# Changing a minibinder against a nucleotidyltransferase domain-containing protein

Our target is a nucleotidyltransferase domain-containing protein from an Actinomycetes bacterium.

Target sequence: MEIAFGPVPLLKAAFEHISGVEAAAIFGSWAHRTLGRPGAPPADIDVLVVGTPDPAQIYDACSRVGATLRRQVNPTILTSHEWNQRTPFLDEVRRGGLLAIAGNLDEDSKE

Starting binder: NSEEILRVLREILGEFLEEAKKNPKSPKFTSRVKKEIARRLKEETGKEVSEEKLDIAAEEAGRAYKRLKKAGFSFEIVLRNLTDQVYLHV

Backbone model:
């Protein structure tokens, strides 16, 4: 069953034991294709990580998942303060759809 | 030590990110970053990095820079994430 080996379950498992991850999600073209939006075939899996984790642990986890999927998994780590800023880019990321891996990135939109 | 290495890398990459805003050519960026990493880490921390590791670090810096710049993240986010990624290779 390829669903059990898809990016979301693999990243959930890989991030489960990393301290400092407050929230994480797949964004960008991979998320858009998964959510049914048309576009170019996704090459990389872009992952947003919010919190204060050790970058070594995040990059190692993403490298392992990427090896399994035979795709680059690209993390970008933001603080909670940075994620909560209202910039055109981050608003587009929120609007474009997210595939949750850890925590809840959408909770703050209600405020 | 790691704090000293991270500080030096942040300075190098910060200088190149500011310059790259004016001249965004990937190949020159990668080559110049490689030279500065080798020189400044040795001079300021005593750390010598093999040519193989320098090649990997510089290539990873170039790829990450292109990706992060295209995505639209702020300068501070780009600099911090690029610094962390390069650090893992030196």
């Amino acid at each position: 069953m390829e669903i059990a080996f898809g990016p979301v379950p693999l990243l959930k498992a890989a991030f489960e034991h990393i301290s400092g991850v407050e929230a994480a999600a797949i964004f960008g073209s991979w998320a858009h294709r998964t959510l049914g939006r048309p576009g170019a075939p996704p090459a990389d899996i872009d992952v947003l990580v919010v919190g204060t984790p050790d970058p070594a642990q995040i990059y190692d986890a993403c490298s392992r998942v990427g090896a399994t999927l035979r795709r680059q998994v690209n993390p970008t780590i933001l603080t909670s303060h940075e994620w909560n800023q209202r910039t055109p880019f981050l608003d587009e990321v929120r609007r474009g759809g997210l595939l949750a891996i850890a925590g809840n990135l959408d909770e703050d939109s209600k405020e | 030590n790691s704090e000293e290495i991270l500080r030096v890398l942040r300075e190098i990459l910060g200088e190149f990110l500011e310059e790259a805003k004016k001249n965004p050519k990937s190949p020159k960026f990668t080559s110049r970053v490689k030279k500065e990493i080798a020189r400044r880490l040795k001079e300021e921390t005593g750390k010598e990095v093999s040519e193989e590791k320098l090649d990997i670090a510089a290539e990873e810096a170039g790829r990450a820079y292109k990706r992060l710049k295209k995505a639209g993240f702020s300068f501070e986010i780009v600099l911090r994430n690029l610094t962390d990624q390069v650090y893992l290779h030196v």

Every structure and binding effect here is predicted by computation, not measured at the bench.

## A71P and I77Q

The binder's Ala71 grazes target Phe89, and its Ile77 rests on target Leu78 and Glu82. With both changed, predicted affinity is lower. Pro71 meets Phe89 and Gln77 keeps the same partners, but binder Phe73 loses target Leu48. Proline may distort helix 3, or glutamine may suit Leu78 poorly.

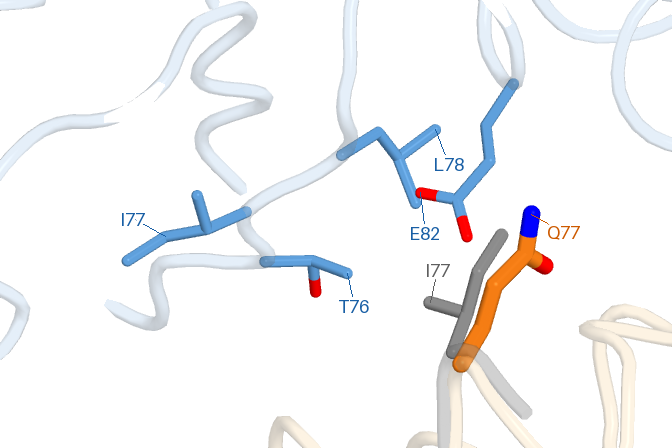
I77Q, old side chain gray and new orange, with target Thr76, Ile77, Leu78 and Glu82 in blue. Only one of the repeated predictions is pictured each time, with dashes for its possible hydrogen bonds; the description keeps to bonds found in a majority of the models.

## K21M and Q85L

Binder Lys21 has no stable target contact, while Gln85, on helix 4, lies against target Tyr59. This variant is predicted to bind more tightly and becomes the running best. Met21 remains unengaged, so the likelier contributor is Leu85, which offers the tyrosine ring a nonpolar partner.

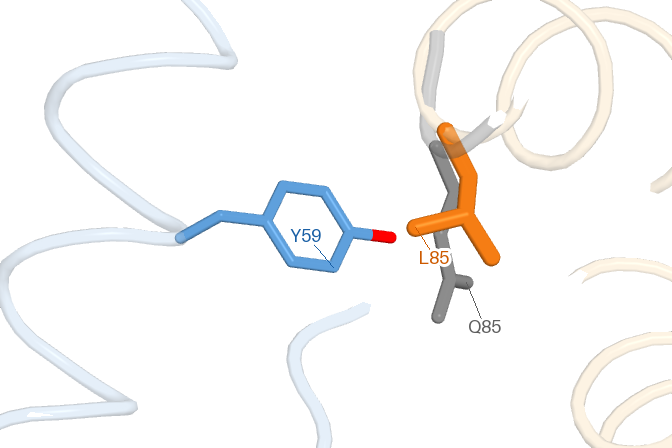
Q85L beside target Tyr59.

## G72Y and F73Y

In a binder loop, Gly72 brushes target Phe89, and Phe73 nestles among target Phe27, Leu48, Thr76, Leu78 and Phe89. Two tyrosines here are predicted to destabilize the complex greatly. The variant cannot be placed reliably, so crowding of this greasy patch is only a guess.

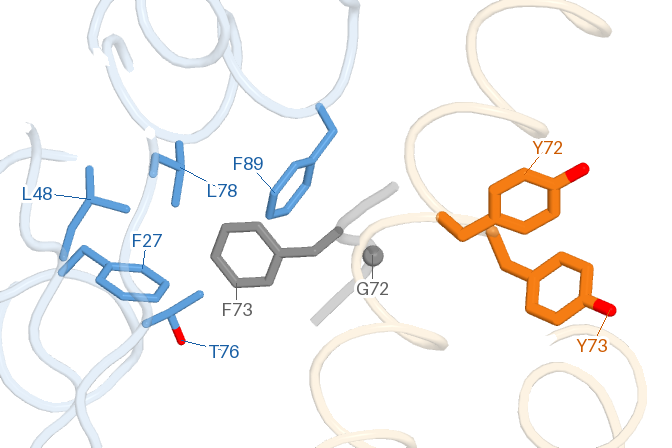
G72Y and F73Y, overlaid on the earlier pose, with target Phe27, Leu48, Thr76, Leu78 and Phe89.

## F73Y and L85F

Now binder Phe73, in that patch, changes along with Leu85, the partner of target Tyr59. Predicted affinity is far lower. Phe85 keeps Tyr59, but Tyr73 loses target Phe27 and Leu78. Burying a hydroxyl may be costly, though the larger residue at 85 could also contribute.

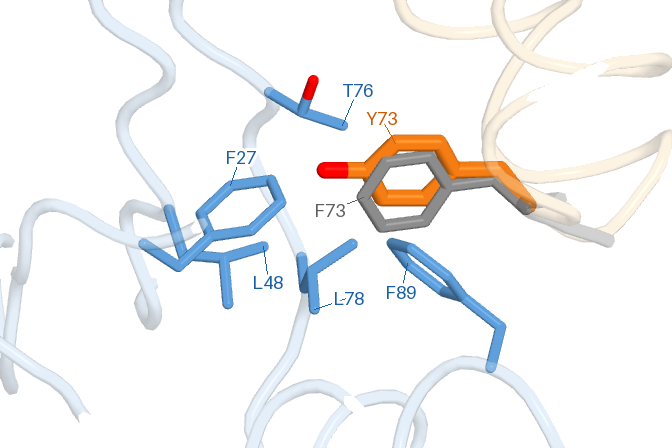
F73Y among target Phe27, Leu48, Thr76, Leu78 and Phe89.

## G72E and F73A

What if binder Gly72, near target Phe89, gains a charge while Phe73 gives up its packed ring? The variant is predicted to bind more weakly. Glu72 only skims target Pro88 and Phe89, and Ala73 retains just Phe89. Lost packing probably outweighs new bonds from binder Arg63 to target Asp44 and Gln72.

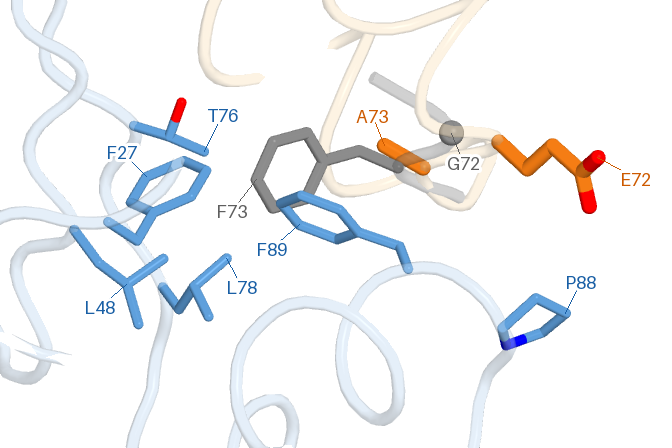
G72E and F73A with the target patch around Leu78, Pro88 and Phe89.

## R67Y and L68N

On binder helix 3, Arg67 contacts target Asn74 and hydrogen-bonds to target Thr76, which binder Leu68 also touches. Replacing both lowers predicted affinity. Tyr67 keeps Asn74 and hydrogen-bonds to target Asp46, while Asn68 bonds to Thr76. These bonds may not repay the cost of stripping water from polar groups.

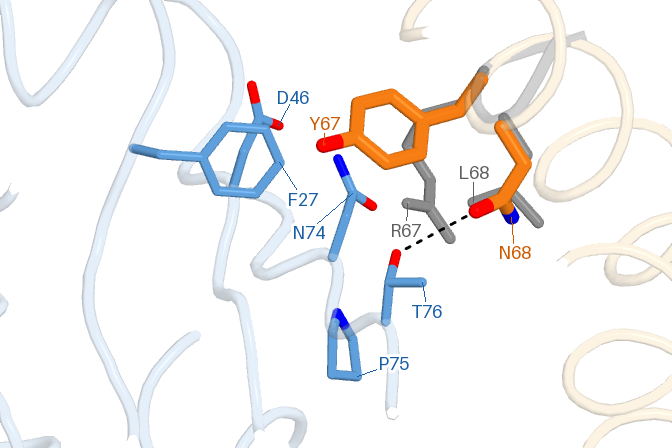
R67Y and L68N near target Asp46, Asn74 and Thr76.

## I56T, E60K, A71R and L88V

Binder Ile56 and Glu60 lack lasting target contacts, Ala71 grazes target Phe89, and Leu88 sits on target Ala56 and Tyr59. Together, the changes are predicted to stabilize the complex, and all four join the running best.

Arg71 lies against target Phe27 and Phe89 and forms a salt bridge with target Asp46. Val88 keeps leucine's partners, Lys60 brushes target Gln72, and Thr56 stays unengaged. Binder Leu68 loosens from target Thr76, and Phe73 from target Phe27 and Leu48. Arginine's long stem and charged tip plausibly suit aromatic rings beside an acid, although no variant isolates that change.

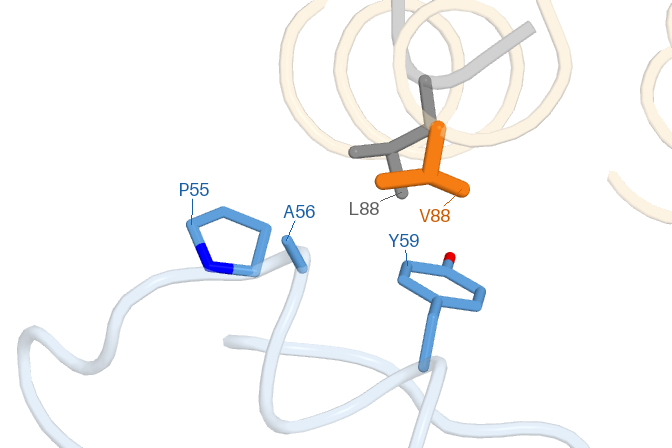
L88V beside target Pro55, Ala56 and Tyr59.

## N81D and V88M

Binder Asn81 hydrogen-bonds to the backbone of target Ile77, and Val88 touches target Ala56 and Tyr59. This pair gives lower predicted affinity. Met88 additionally reaches target Asp60, but Asp81 makes only glancing contacts. Aspartate lacks asparagine's hydrogen-bond donor, which may explain the missing backbone bond.

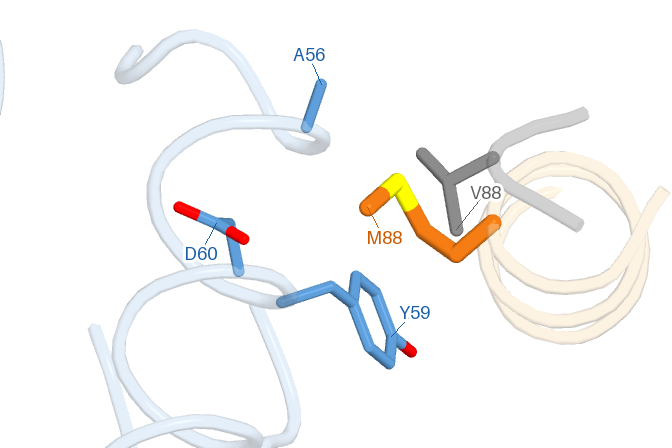
V88M with target Ala56, Tyr59 and Asp60.

## R63K, R67F, R71M and R80K

Four binder arginines change. Arg63 skims target Asp44 and Gln72, Arg67 touches target Asn74, and Arg71 pairs with target Asp46. Arg80 bonds to the target's Glu82 and Ile77 backbone. The variant is predicted to bind much more weakly.

Lys80 preserves both bonds, Lys63 still skims Gln72, and Phe67 shifts to target Phe27 and Asp46. Met71 keeps its aromatic neighbours without the salt bridge, so leaving Asp46 unpaired is a plausible cost.

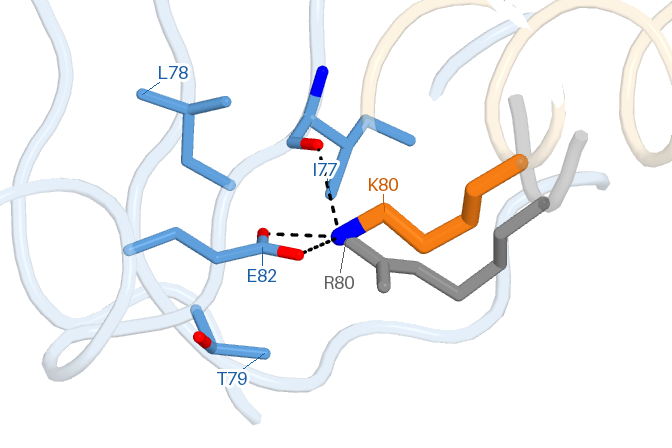
R80K with target Ile77, Leu78, Thr79 and Glu82.

## R67Q, D84I, L85M and V88F

Binder Arg67 meets target Asn74, while Asp84, Leu85 and Val88 line the target helix carrying Pro55, Ala56 and Tyr59. Predicted affinity falls sharply. Ile84 and Met85 both contact Tyr59, but Gln67 disengages and Phe88 merely grazes Ala56. Perhaps the ring is too bulky and glutamine too short.

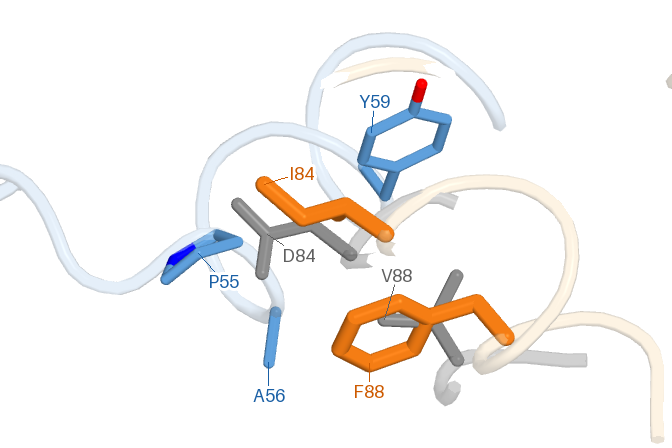
V88F and D84I facing target Pro55, Ala56 and Tyr59.

## N1S and V8T

Neither Asn1, at the binder's tip, nor Val8, in helix 1, holds a target contact. Predicted affinity is essentially unchanged, and the running best stays. The replacements are equally unengaged, which probably explains why.

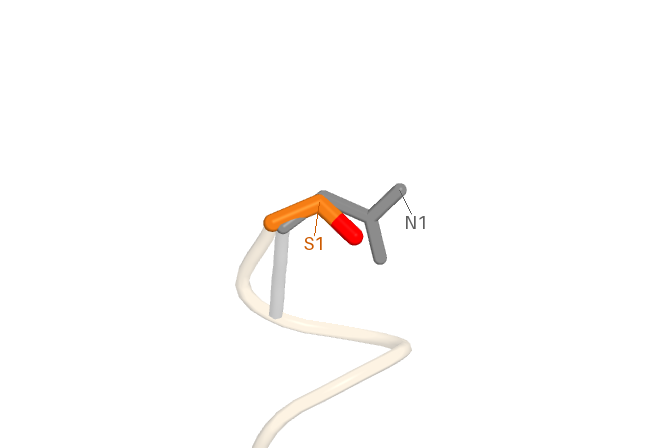
N1S, with no target residue close enough to draw.

## I77S and D84F

Binder Ile77 leans on target Leu78 and Glu82, and Asp84 on target Pro55. These changes are predicted to destabilize the complex. Phe84 adds target Ile77, and Ser77 hydrogen-bonds to Glu82 but leaves Leu78. The lost nonpolar packing may outweigh those gains.

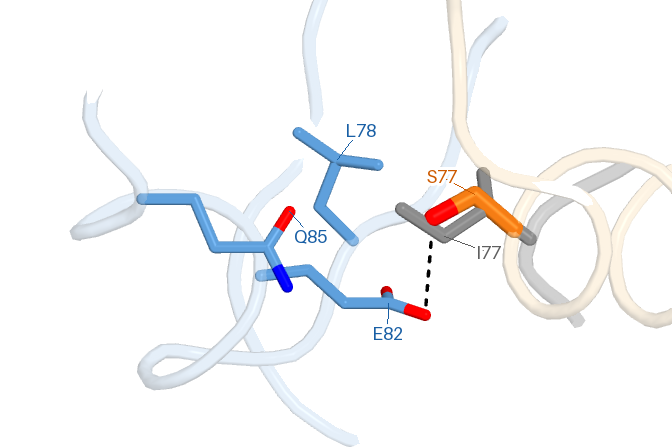
I77S near target Leu78, Glu82 and Gln85.

## K66R, R71A, N81H and L85Q

Binder Lys66 has no regular partner, while Arg71, Asn81 and Leu85 engage the target's Asp46, Ile77 backbone and Tyr59, respectively. The variant is predicted to bind more weakly. Arg66 stays free, His81 keeps the backbone bond, and binder Arg67 gains hydrogen bonds. The likely costs are Ala71 losing Asp46 and target Phe27, and polar Gln85 returning to Tyr59.

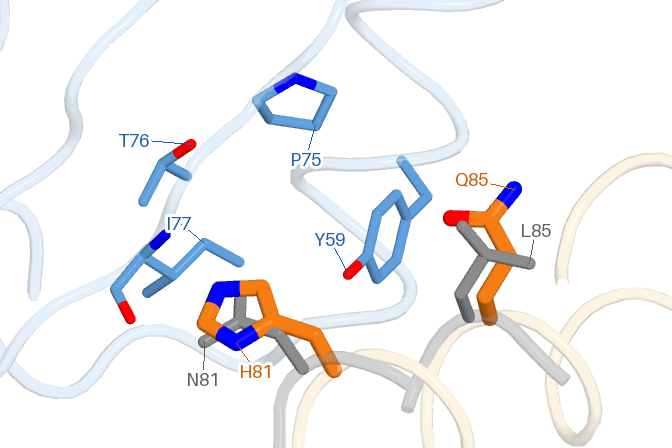
N81H and L85Q with target Tyr59, Pro75, Thr76 and Ile77.

## R63I, R67P, R71A and L85F

Binder Arg63 skims target Asp44 and Gln72, while Arg67, Arg71 and Leu85 meet target Asn74, Asp46 and Tyr59, respectively. Predicted affinity is much lower. Phe85 adds a backbone hydrogen bond to Tyr59, but Ile63 and Pro67 disengage, and Ala71 keeps only target Phe89. Proline may compound the lost salt bridge by disrupting helix 3.

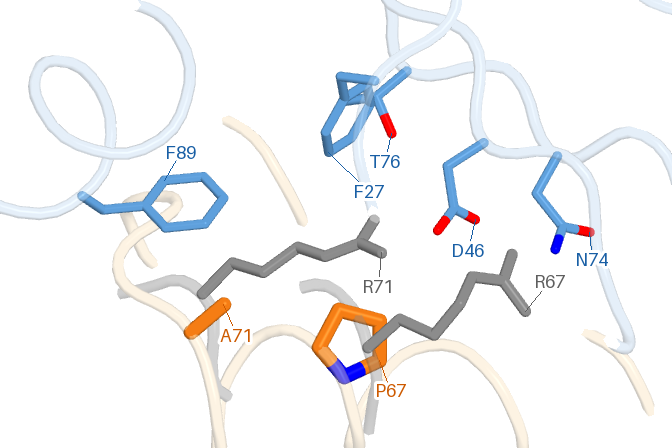
R71A and R67P with target Phe27, Asp46, Asn74, Thr76 and Phe89.

## R67G, R71W, I77E and R80H

Binder Arg67 and Arg71 engage target Asn74 and Asp46, and binder Ile77 and Arg80 both meet target Glu82. This set is predicted to destabilize the complex severely. Gly67 loses contact, and Trp71 covers target Phe27, Gly28 and Phe89. His80 hydrogen-bonds to Glu82, but both salt bridges vanish and Glu77 sits against that acid, suggesting poorer charge matching.

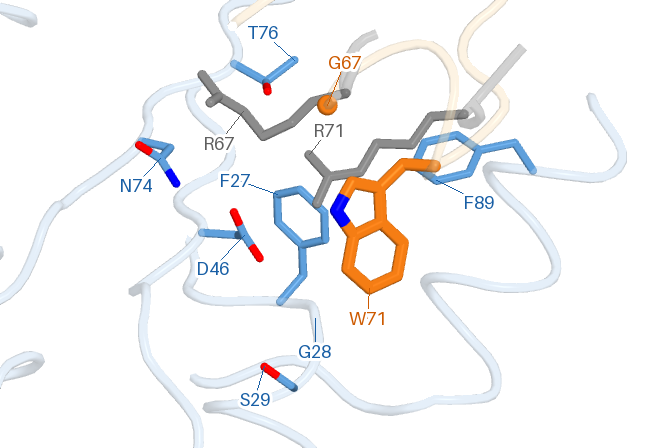
R71W and R67G near target Phe27, Gly28, Asp46, Asn74 and Phe89.

## L68Q and I77Y

Binder Leu68 lightly touches target Thr76, and binder Ile77 rests on target Leu78 and Glu82. With these swaps, predicted affinity is lower. Gln68 makes no lasting contact. Tyr77 bonds to the backbone of target Ile77, while binder Arg80 and Asn81 lose their bonds there, possibly displaced by the ring.

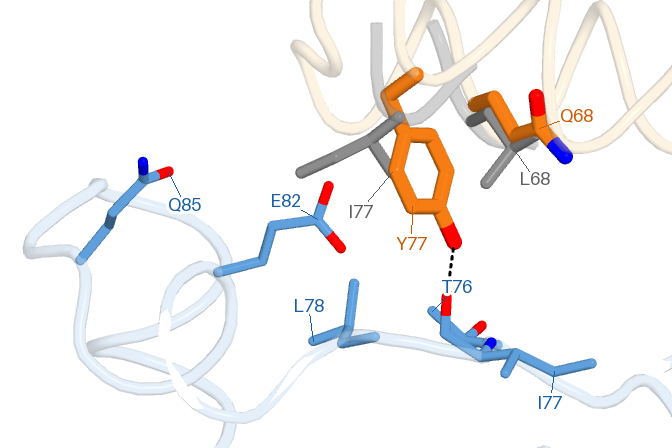
I77Y and L68Q near target Thr76, Ile77, Leu78 and Glu82.

## F73L and L85Q

Binder Phe73 contacts target Thr76, Leu78 and Phe89, and Leu85 contacts target Tyr59. The variant is predicted to bind more weakly. Leu73 reaches only Phe89, while Gln85 adds a hydrogen bond to Tyr59. That bond apparently cannot replace the nonpolar surface given up.

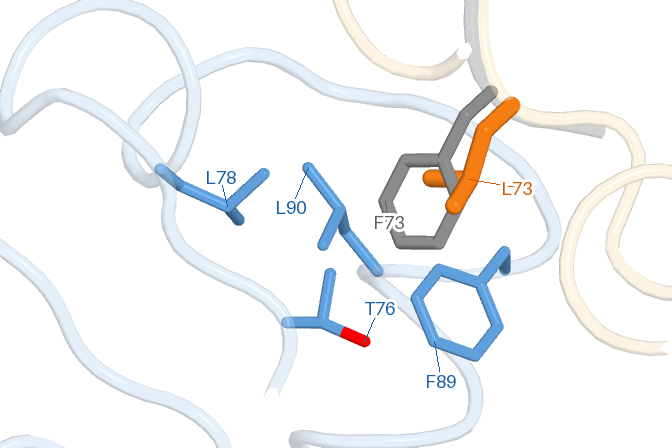
F73L among target Thr76, Leu78, Phe89 and Leu90.

## R71N and L85Q

Binder Arg71 spans target Phe27, Phe89 and Asp46, while Leu85 lies on target Tyr59. Changing both lowers predicted affinity. Gln85 keeps Tyr59 and Asn71 keeps only Phe89, though binder Phe73 regains target Phe27 and Leu48. Short, neutral asparagine cannot form the salt bridge, and glutamine's polarity may add to the cost.

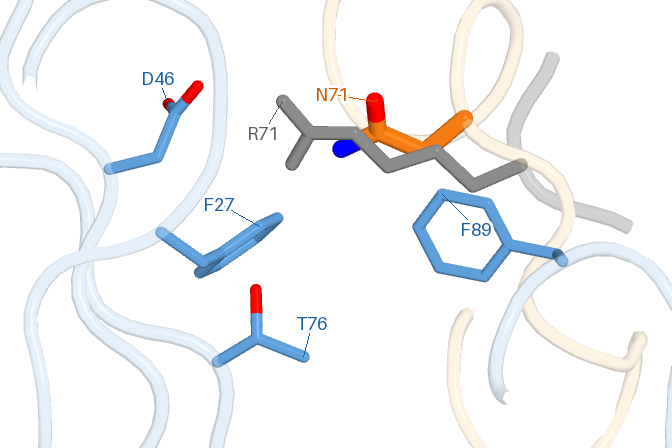
R71N with target Phe27, Asp46, Thr76 and Phe89.

## What this target wants

The best design overall carries K21M, I56T, E60K, A71R, Q85L and L88V, and is predicted to bind far more tightly than the start.

Final binder: NSEEILRVLREILGEFLEEAMKNPKSPKFTSRVKKEIARRLKEETGKEVSEEKLDTAAEKAGRAYKRLKKRGFSFEIVLRNLTDLVYVHV

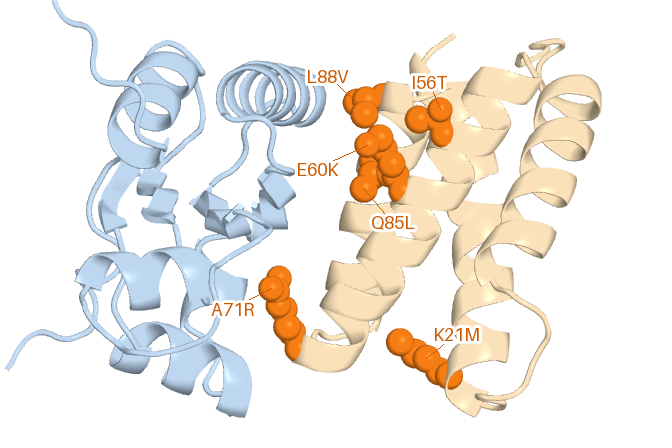
The final complex, target pale blue and binder pale orange, with changed side chains as orange spheres.

Because the changes come in groups, individual preferences are inferences. On binder helix 3, the predictions favor Arg71, linking target Asp46 with Phe27 and Phe89, and Arg67 against target Asn74. In the loop, they favor phenylalanine at 73 over tyrosine or smaller side chains.

Along helix 4, they favor modest nonpolar residues: Ile77 on target Leu78, Leu85 on target Tyr59, and Val88 on target Ala56 and Tyr59. Among these, binder Arg80 supplies a positive charge for target Glu82 and joins Asn81 in bonding to the target's Ile77 backbone, while Asp84 rests on target Pro55.

The predictions disfavor proline in helix 3, acids at 77 or 81, bulky rings at 77 or 88, and trading nonpolar packing or salt bridges for extra hydrogen bonds.